Our starting design is an 88-residue minibinder, set against a SLAP domain-containing protein from Gracilibacillus. It lies across a surface of short helices, strands and loops. The structures we will discuss come from modelling, and every binding effect is a prediction from scoring those models, with nothing measured.

The target sequence, possibly one domain of the protein: MQQLIFTEAWDRTISSQDRQRLETLFQQTKDTAHHDLSFTIVRIAVNHHNHLLVTVLIHNTSNQTIDLTCETIHLLSNKQFLSKLSITDPRLRLPTNTSMPWTFIFTDVTQPAEIDSSSMEMVTQA

The starting binder: QVEVDYSPPSKPKRPPNFKDGDISFYLYREGDEYVLEVSVELAGGEMRFRARGKTPEEAFEKMRRFFKREGYEVLLELLEEVARRLLQ

Structure prediction before any mutation:
């Protein structure tokens, strides 16, 4: 019943390799959510402005549409606060039982190249 | 040798040579080289691909090989259309 969807921009531009990678990860993680809204980290990267890029699958496993606008996303490393980001993009609306990839840009992380992706978590503040 | 970057949006320095929705193509000179830049407005940011060559044809060929190798099928189709318009 859980479905993987892409925004039009993602759908038009994602490489076939990345699409397959996301589809595989979706199948592996769609049933592991502890909460109605959860995030699976796909990868991290650092851009030339030294910003931390975090690509996730966002999972809505609830029976309701979840609108992430005006939510605050918290990024944790080893269970400790690393950064936060307020969401204003109206495309971050997830229908019931829907997962969607998204890349978040964190501009205030010090030494982002030093961060171990395996220790990272992303959550919303309740 | 294709440079890939994803960052917050910035003001364009020049009008695009070709635009299809969120996808823009730029062909310009930097020093003795031509730069082919493909920009995609994506997810509150902008993904940019840049290839360089001593001729426009060289820059296009580098980008074509990269898009084909990495599986960017939609971008490859647009790249071929842009090449037809700008190179012949």
């Amino acid at each position: 019943m859980q479905q993987l969807i892409f925004t039009e921009a993602w759908d038009r531009t994602i490489s076939s390799q990345d699409r397959q990678r996301l589809e595989t990860l979706f199948q592996q993680t769609k049933d592991t959510a502890h909460h109605d809204l959860s995030f699976t980290i796909v990868r991290i990267a650092v851009n030339h402005h030294n910003h931390l890029l975090v690509t996730v699958l966002i999972h809505n496993t609830s029976n309701q549409t979840i609108d992430l606008t005006c939510e605050t996303i918290h990024l944790l490393s080893n269970k400790q606060f690393l950064s936060k980001l307020s969401i204003t993009d109206p495309r971050l609306r997830l229908p019931t039982n829907t997962s969607m990839p998204w890349t978040f840009i964190f501009t205030d992380v010090t030494q982002p190249a030093e961060i171990d992706s395996s220790s990272m978590e992303m959550v919303t503040q309740a | 040798q294709v440079e890939v970057d994803y960052s917050p949006p910035s003001k364009p320095k020049r009008p695009p040579n070709f635009k299809d929705g969120d996808i823009s193509f730029y062909l310009y000179r930097e020093g003795d080289e031509y730069v082919l830049e493909v920009s995609v407005e994506l997810a509150g940011g902008e993904m940019r691909f840049r290839a360089r060559g001593k001729t426009p044809e060289e820059a296009f060929e580098k980008m074509r090989r990269f898009f084909k190798r990495e599986g960017y099928e939609v971008l490859l189709e647009l790249l071929e259309e842009v090449a037809r318009r700008l190179l012949q």

On the binder's first strand, Asp5 hydrogen-bonds to target His48, while Tyr6 makes a backbone hydrogen bond to target Asn47 and rests against Leu53 and Thr103. Just beyond, binder Pro8 meets target His51 and Ile105. Binder Leu42 covers target Ala9 and Trp10, and binder Ala43 touches target Trp102.

The remaining contacts center on the target's stretch from Arg12 to Ser16. Binder Asp20 forms a salt bridge with Arg12, and binder Val74 leans on the same arginine. The binder's Ile23, Val40, Tyr72 and Leu75 surround Thr13, and its Gly71 shares a backbone hydrogen bond with Ser16. This design is our first template, meaning the best so far, on which each variant is built and against which it is judged.

We begin with Pro8Ser + Asp20Gln, which is predicted to weaken binding. Serine lacks the ring that lay against target His51 and Ile105, and glutamine lacks the charge that paired with target Arg12. Either loss could matter, and the model cannot place this variant with confidence.

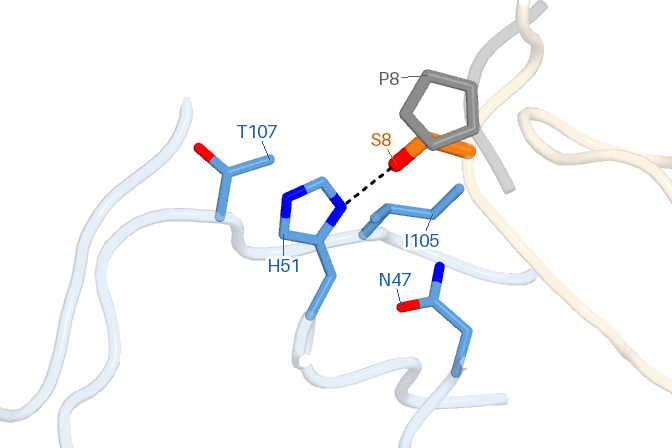
Pro8Ser near target His51 and Ile105, with the old side chain gray, the new one orange and target residues blue. Each close-up shows one of several predicted models, with close polar atoms joined by dashes; the text counts only contacts that most of the models share.

Glu70Asp leaves the score about where it was. This residue of the binder's first helix only grazes target Ser15, Ser16 and Gln17, so shortening it may cost little, although the variant's pose is uncertain.

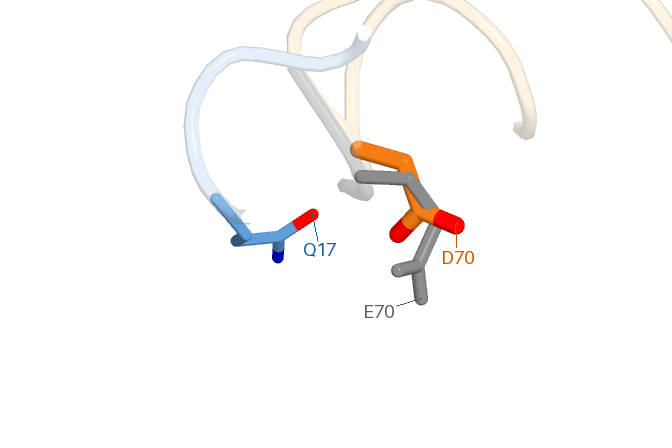
Glu70Asp beside target Gln17.

Ile23Tyr is computed to be unfavorable. The isoleucine, on the binder's third strand, sits against target Thr13. A large aromatic ring may crowd that spot, but there is no reliable pose to confirm it.

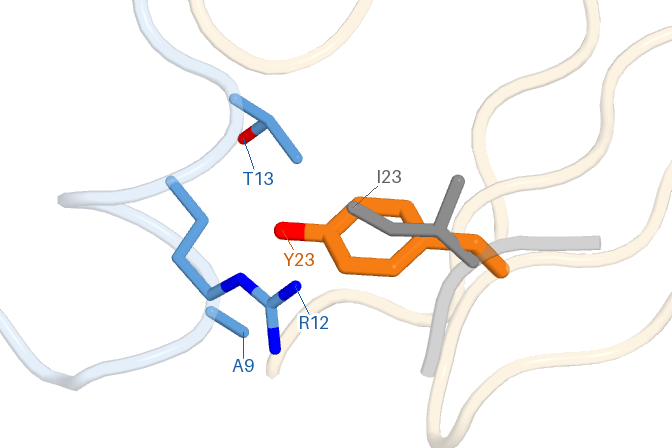
Ile23Tyr with target Ala9, Arg12 and Thr13.

With Asp20Asn + Arg69Lys, the variant is inferior by the score. Asparagine keeps the size of aspartate but cannot form its salt bridge with target Arg12, whereas binder Arg69 only brushed target Gln17. The lost charge is the natural suspect, though the edits are not separated and the placement is doubtful.

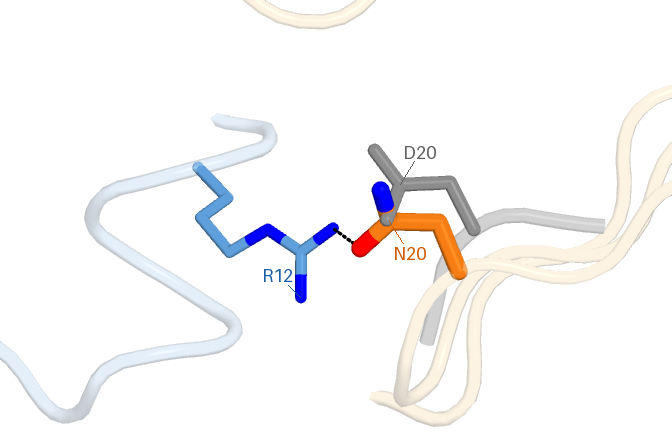
Asp20Asn next to target Arg12.

Asp5Lys + Gly21Leu is predicted to weaken binding. Lysine replaces the acid that hydrogen-bonded to target His48, and leucine adds bulk at a flexible loop glycine that had no steady contact. Without a trustworthy pose, we cannot say which is responsible.

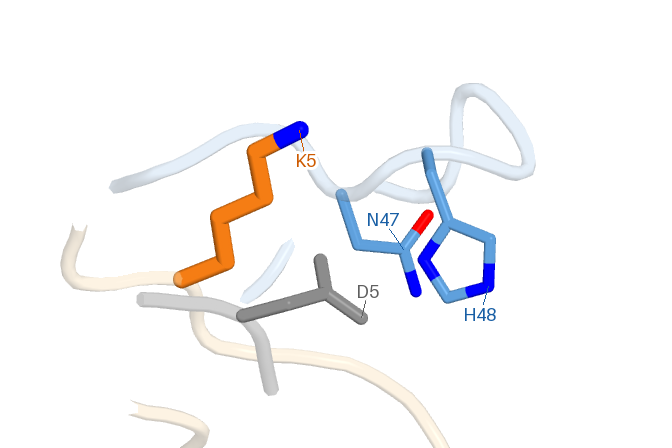
Asp5Lys with target Asn47 and His48.

Gly71His makes no appreciable difference to predicted binding. The loop glycine's backbone bond to target Ser16 gives way to a histidine resting on target Gln17, while binder Tyr72 loses touch with target Thr13 and Ser15. The gain and the losses seem to cancel.

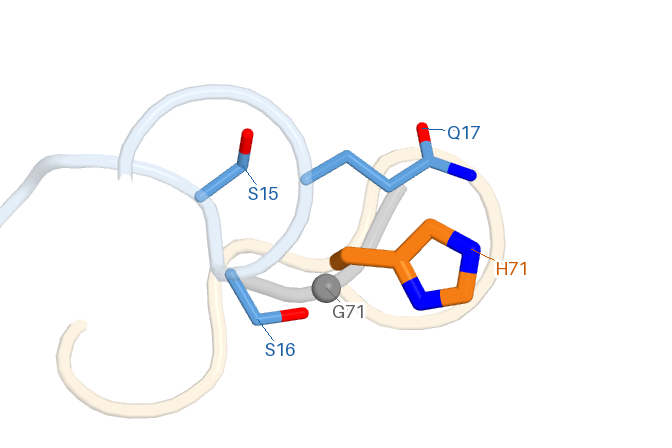
Gly71His alongside target Ser15, Ser16 and Gln17.

Ile23Thr is also computed to be neutral. The smaller, polar side chain trades contact with target Thr13 for a hydrogen bond to target Arg12. Binder Asp5 gains a bond to target His49 and binder Val40 reaches target Ala9, but binder Gly71 loses its backbone bond and binder Asp22 approaches the like-charged target Glu8. The template stays as it is.

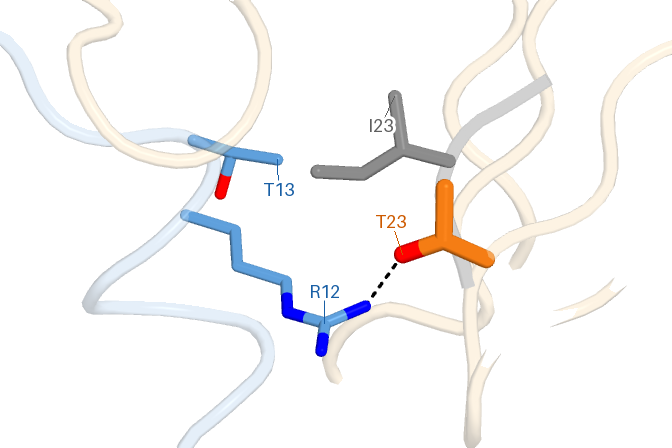
Ile23Thr near target Arg12 and Thr13.

Next comes Asp20Arg + Glu70Arg, which is computed to be unfavorable. Both acids become positive, and position 20 would now repel target Arg12, its former partner. That is a plausible cause, but the pose is unresolved and the edit at 70 may contribute.

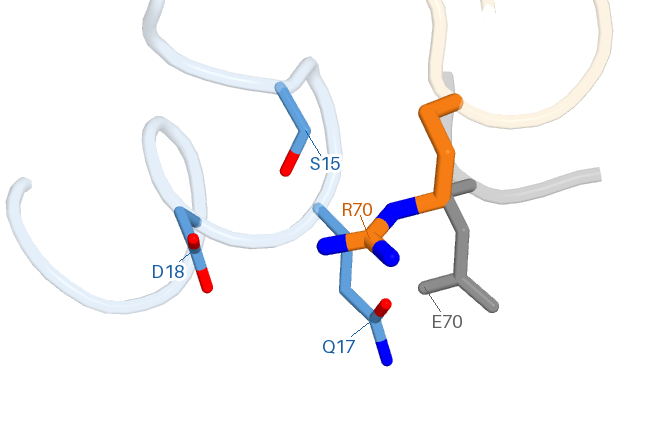
Glu70Arg with target Ser15, Gln17 and Asp18.

By the score, Ile23Met + Glu70Arg is inferior to the template. A flexible chain replaces the branched one against target Thr13, and the lightly engaged position 70 again turns positive. No dependable pose emerges, and since arginine at 70 has appeared only in pairs, its own effect is unknown.

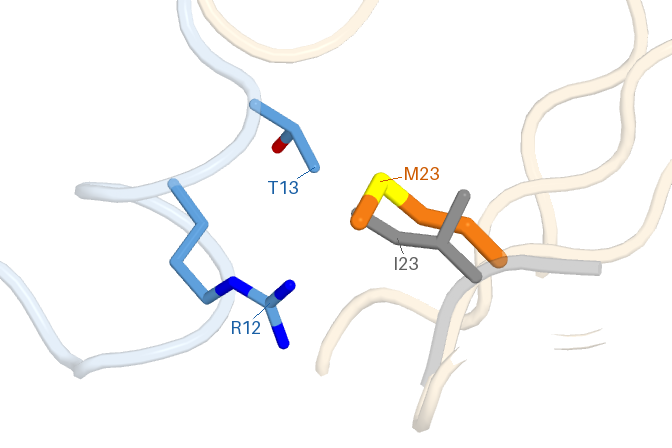
Ile23Met beside target Arg12 and Thr13.

For Glu70Asn, predicted binding is essentially unchanged. Asparagine still only skims target Ser15 and Ser16, and binder Asp5 shifts its hydrogen bond from the side chain of target His48 to its backbone. The negative charge at 70 appears dispensable.

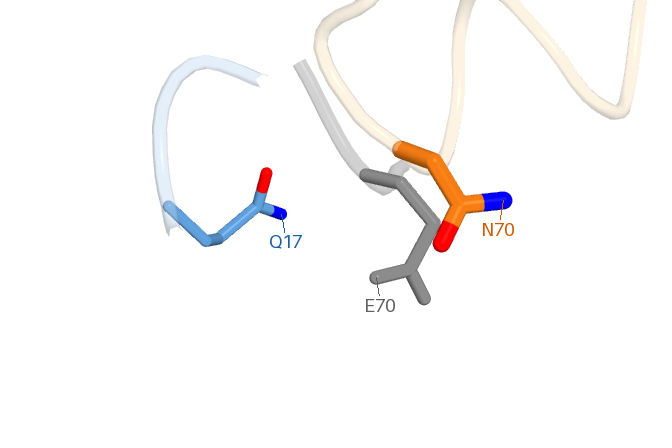
Glu70Asn near target Gln17.

Ala43Asp is predicted to strengthen binding greatly. In this binder loop, alanine touched only target Trp102. Aspartate lies against both Trp10 and Trp102, and hydrogen-bonds to Trp10 and to the backbone of target Thr103. Tryptophan is mostly hydrophobic, but its ring NH is a hydrogen-bond donor, as is a backbone NH. A short carboxylate seems well placed to accept from both, linking the binder to a target helix and strand at once. This variant becomes the template.

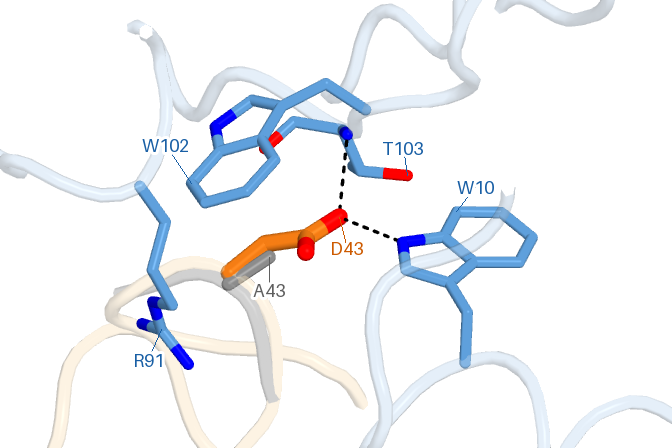
Ala43Asp among target Trp10, Arg91, Trp102 and Thr103.

Gly44Ser + Val74Trp is computed to be strongly unfavorable, and the model no longer settles on a pose. Binder Gly44, which only grazed target Asp89 and Arg91, may give the loop a shape that Asp43 needs. Tryptophan may also be too large where valine, on the second helix, met target Arg12. Both explanations are conjecture.

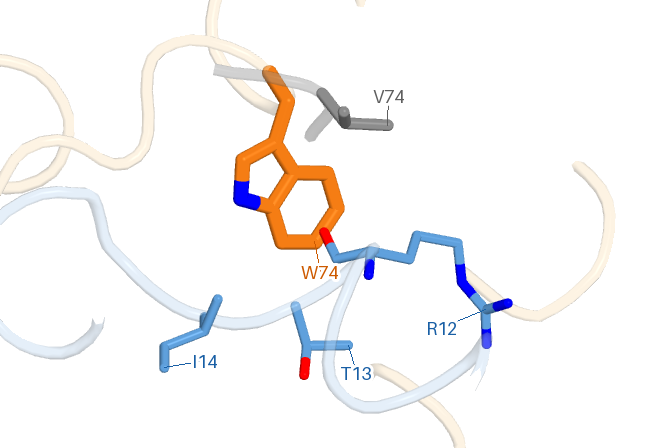
Val74Trp with target Arg12, Thr13 and Ile14.

Asp43Arg + Arg69Asn is far inferior by the score. Arginine is long and positive, and cannot accept the hydrogen bonds that aspartate made with target Trp10 and Thr103. Position 69 was only at the fringe of the interface, so suspicion falls on 43, though the variant has no secure placement.

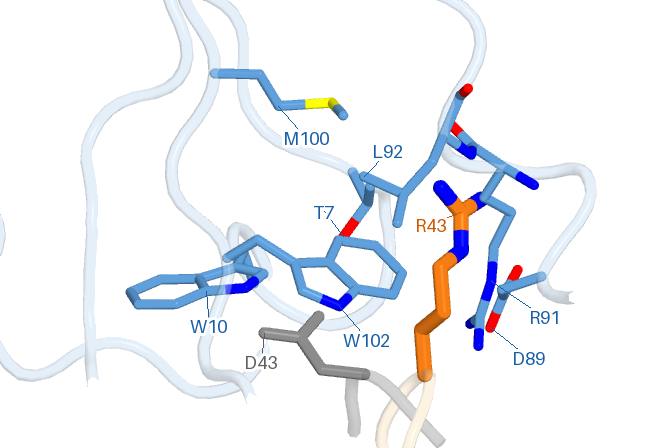
Asp43Arg, laid onto the earlier design's pose, near target Trp10, Asp89, Arg91 and Trp102.

Tyr6Val + Leu42Pro is predicted to weaken binding. Valine keeps the backbone bond to target Asn47 and the contact with Leu53, but falls short of Thr103 and Ile105, both of which tyrosine reaches in this template. Proline still meets target Ala9 and Trp10 and adds a backbone bond to Arg91. The cost may come from the missing aromatic surface, from proline distorting the fourth strand, or from both.

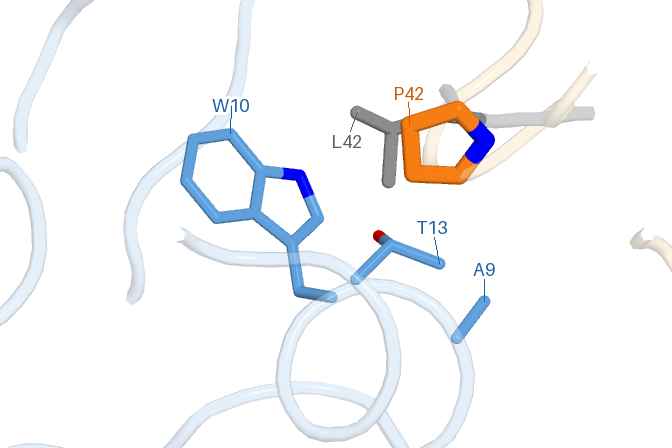
Leu42Pro against target Ala9, Trp10 and Thr13.

Glu3Phe + Glu70Asp is computed to be favorable. Binder Glu3 had no steady partner, whereas phenylalanine lays its ring against target His48. Asp70 hydrogen-bonds to target Ser16 through the backbone, and binder Leu75 regains contact with target Thr13. Glu70Asp alone was neutral on the earlier template, which points toward the phenylalanine without proving it. Both edits are carried forward.

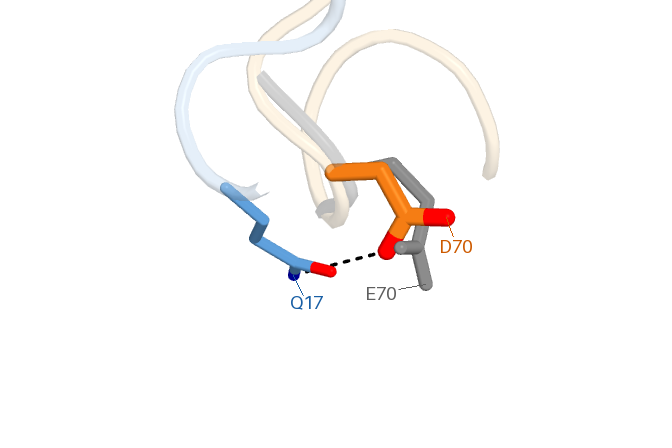
Glu70Asp and target Gln17.

Val4Glu + Asp22Glu scores about level with the template. Position 4 stays at the margin of target His48. The longer acid at 22 rests on target Ala9 and forms a salt bridge with Arg12, while binder Leu75 slips off target Thr13. An extra salt bridge is thus no guarantee of a predicted gain, and we keep neither edit.

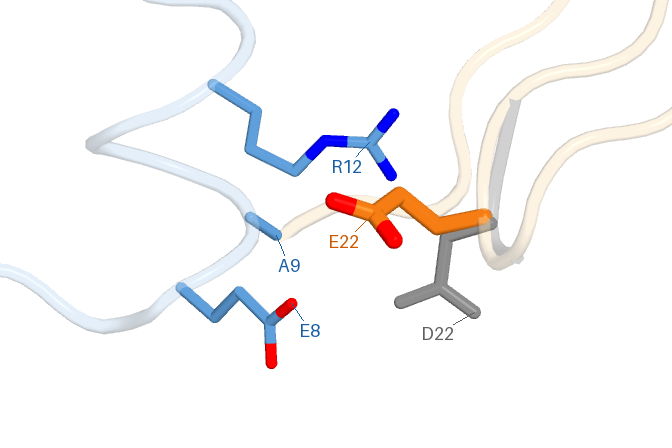
Asp22Glu with target Glu8, Ala9 and Arg12.

Glu41Arg + Leu42Phe is predicted to weaken binding sharply. Phenylalanine meets the same target Ala9 and Trp10 as leucine did, the new arginine lacks glutamate's faint contact with target Arg91, and binder Leu75 leaves target Thr13. These small shifts do not explain so large a drop. Repulsion from Arg91 or crowding beside binder Asp43 is possible.

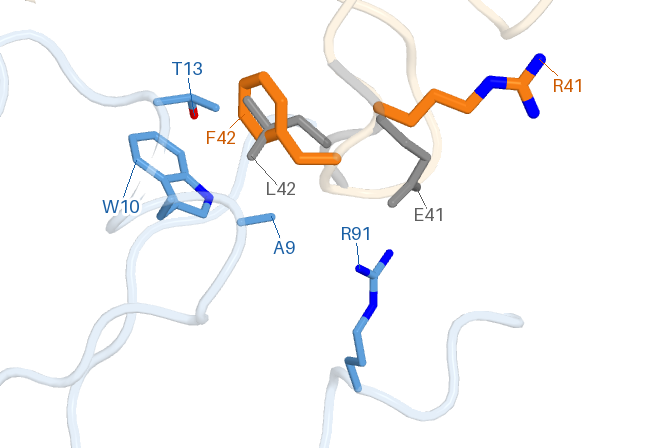
Leu42Phe and Glu41Arg near target Ala9, Trp10, Thr13 and Arg91.

The score ranks Ile23Thr + Asp43Glu as far inferior. Threonine hydrogen-bonds to target Arg12, which isoleucine leans against in this template. Glutamate touches target Asp89 and Trp102 but makes neither of the hydrogen bonds to Trp10 and Thr103. Binder Leu42 also loses target Trp10, and the bonds from binder Asp5 and Gly71 to the target backbone go. Because Ile23Thr alone was neutral earlier, the likelier cause is at 43, where the same charge now sits one carbon farther out.

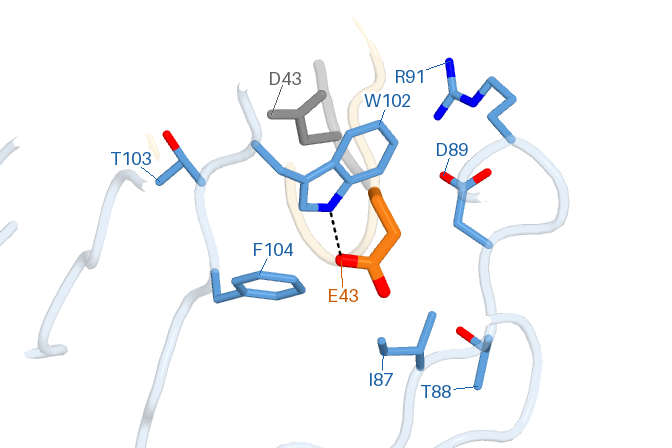
Asp43Glu among target Asp89, Arg91, Trp102 and Thr103.

Val40His + Asp70Gln is superior by the score. Histidine, on the fourth strand, keeps valine's contact with target Thr13, while glutamine gives up the backbone bonds to target Ser16. Binder Val4 gains a backbone bond to target His48, but binder Asp5 loses its hydrogen bonds there, binder Tyr72 leaves Thr13, and binder Glu41 nears the like-charged target Asp89. The contacts offer no clear reason for the gain, and neither edit can take the credit alone. Both enter the template.

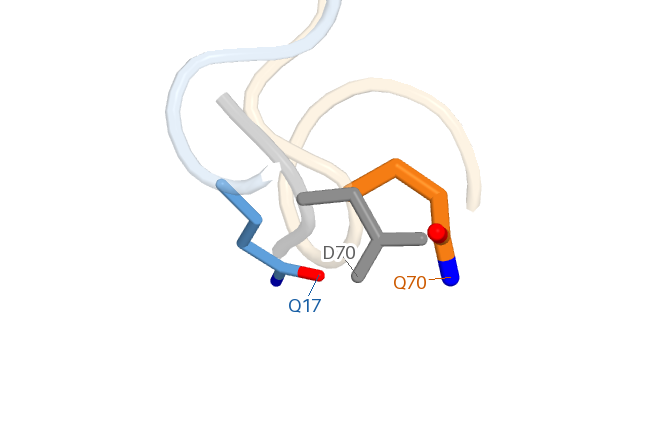
Asp70Gln beside target Gln17.

That variant is the best overall. Relative to the start it carries Glu3Phe + Val40His + Ala43Asp + Glu70Gln, its modelled interface is confident, and it is predicted to bind far more strongly.

The final binder: QVFVDYSPPSKPKRPPNFKDGDISFYLYREGDEYVLEVSHELDGGEMRFRARGKTPEEAFEKMRRFFKRQGYEVLLELLEEVARRLLQ

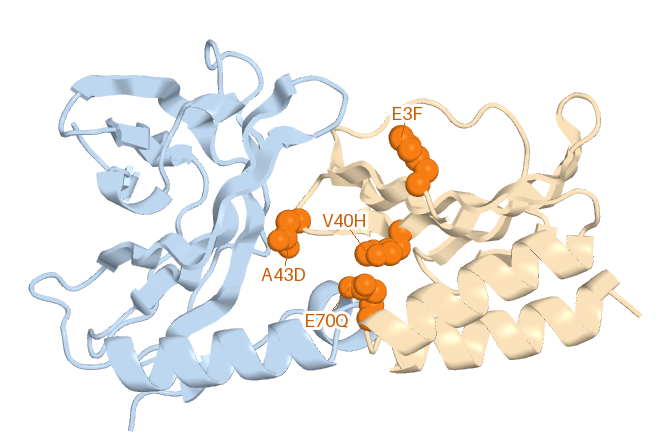
The whole final complex, with the target pale blue, the binder pale orange and side chains that differ from the start as orange spheres.

So what does this target want? Above all, the predictions favor aspartate at binder position 43, lying against target Trp10 and Trp102 and hydrogen-bonding to Trp10 and the Thr103 backbone. Length seems to matter as well as charge, since variants with glutamate or arginine there fare far worse. Around it, they favor keeping Glu41, which pairs with target Arg91 in the final model, along with Leu42 and Gly44, though these were changed only in pairs.

At the binder's N-terminal end, the favored arrangement has an aromatic ring at 3 against target His48, Tyr6 spanning target Leu53, Thr103 and Ile105, and Pro8 beside target His51. Across from target Arg12 and Thr13, it has an acid at 20, a compact isoleucine or threonine at 23, histidine at 40 and valine at 74. Position 70 is comparatively forgiving, accepting an acid or an amide.

The predictions argue against tyrosine at 23 and, on the weaker evidence of paired edits, against removing the charge at 20, placing positive residues at 5, 41 or 43, and adding large rings at 42 or 74.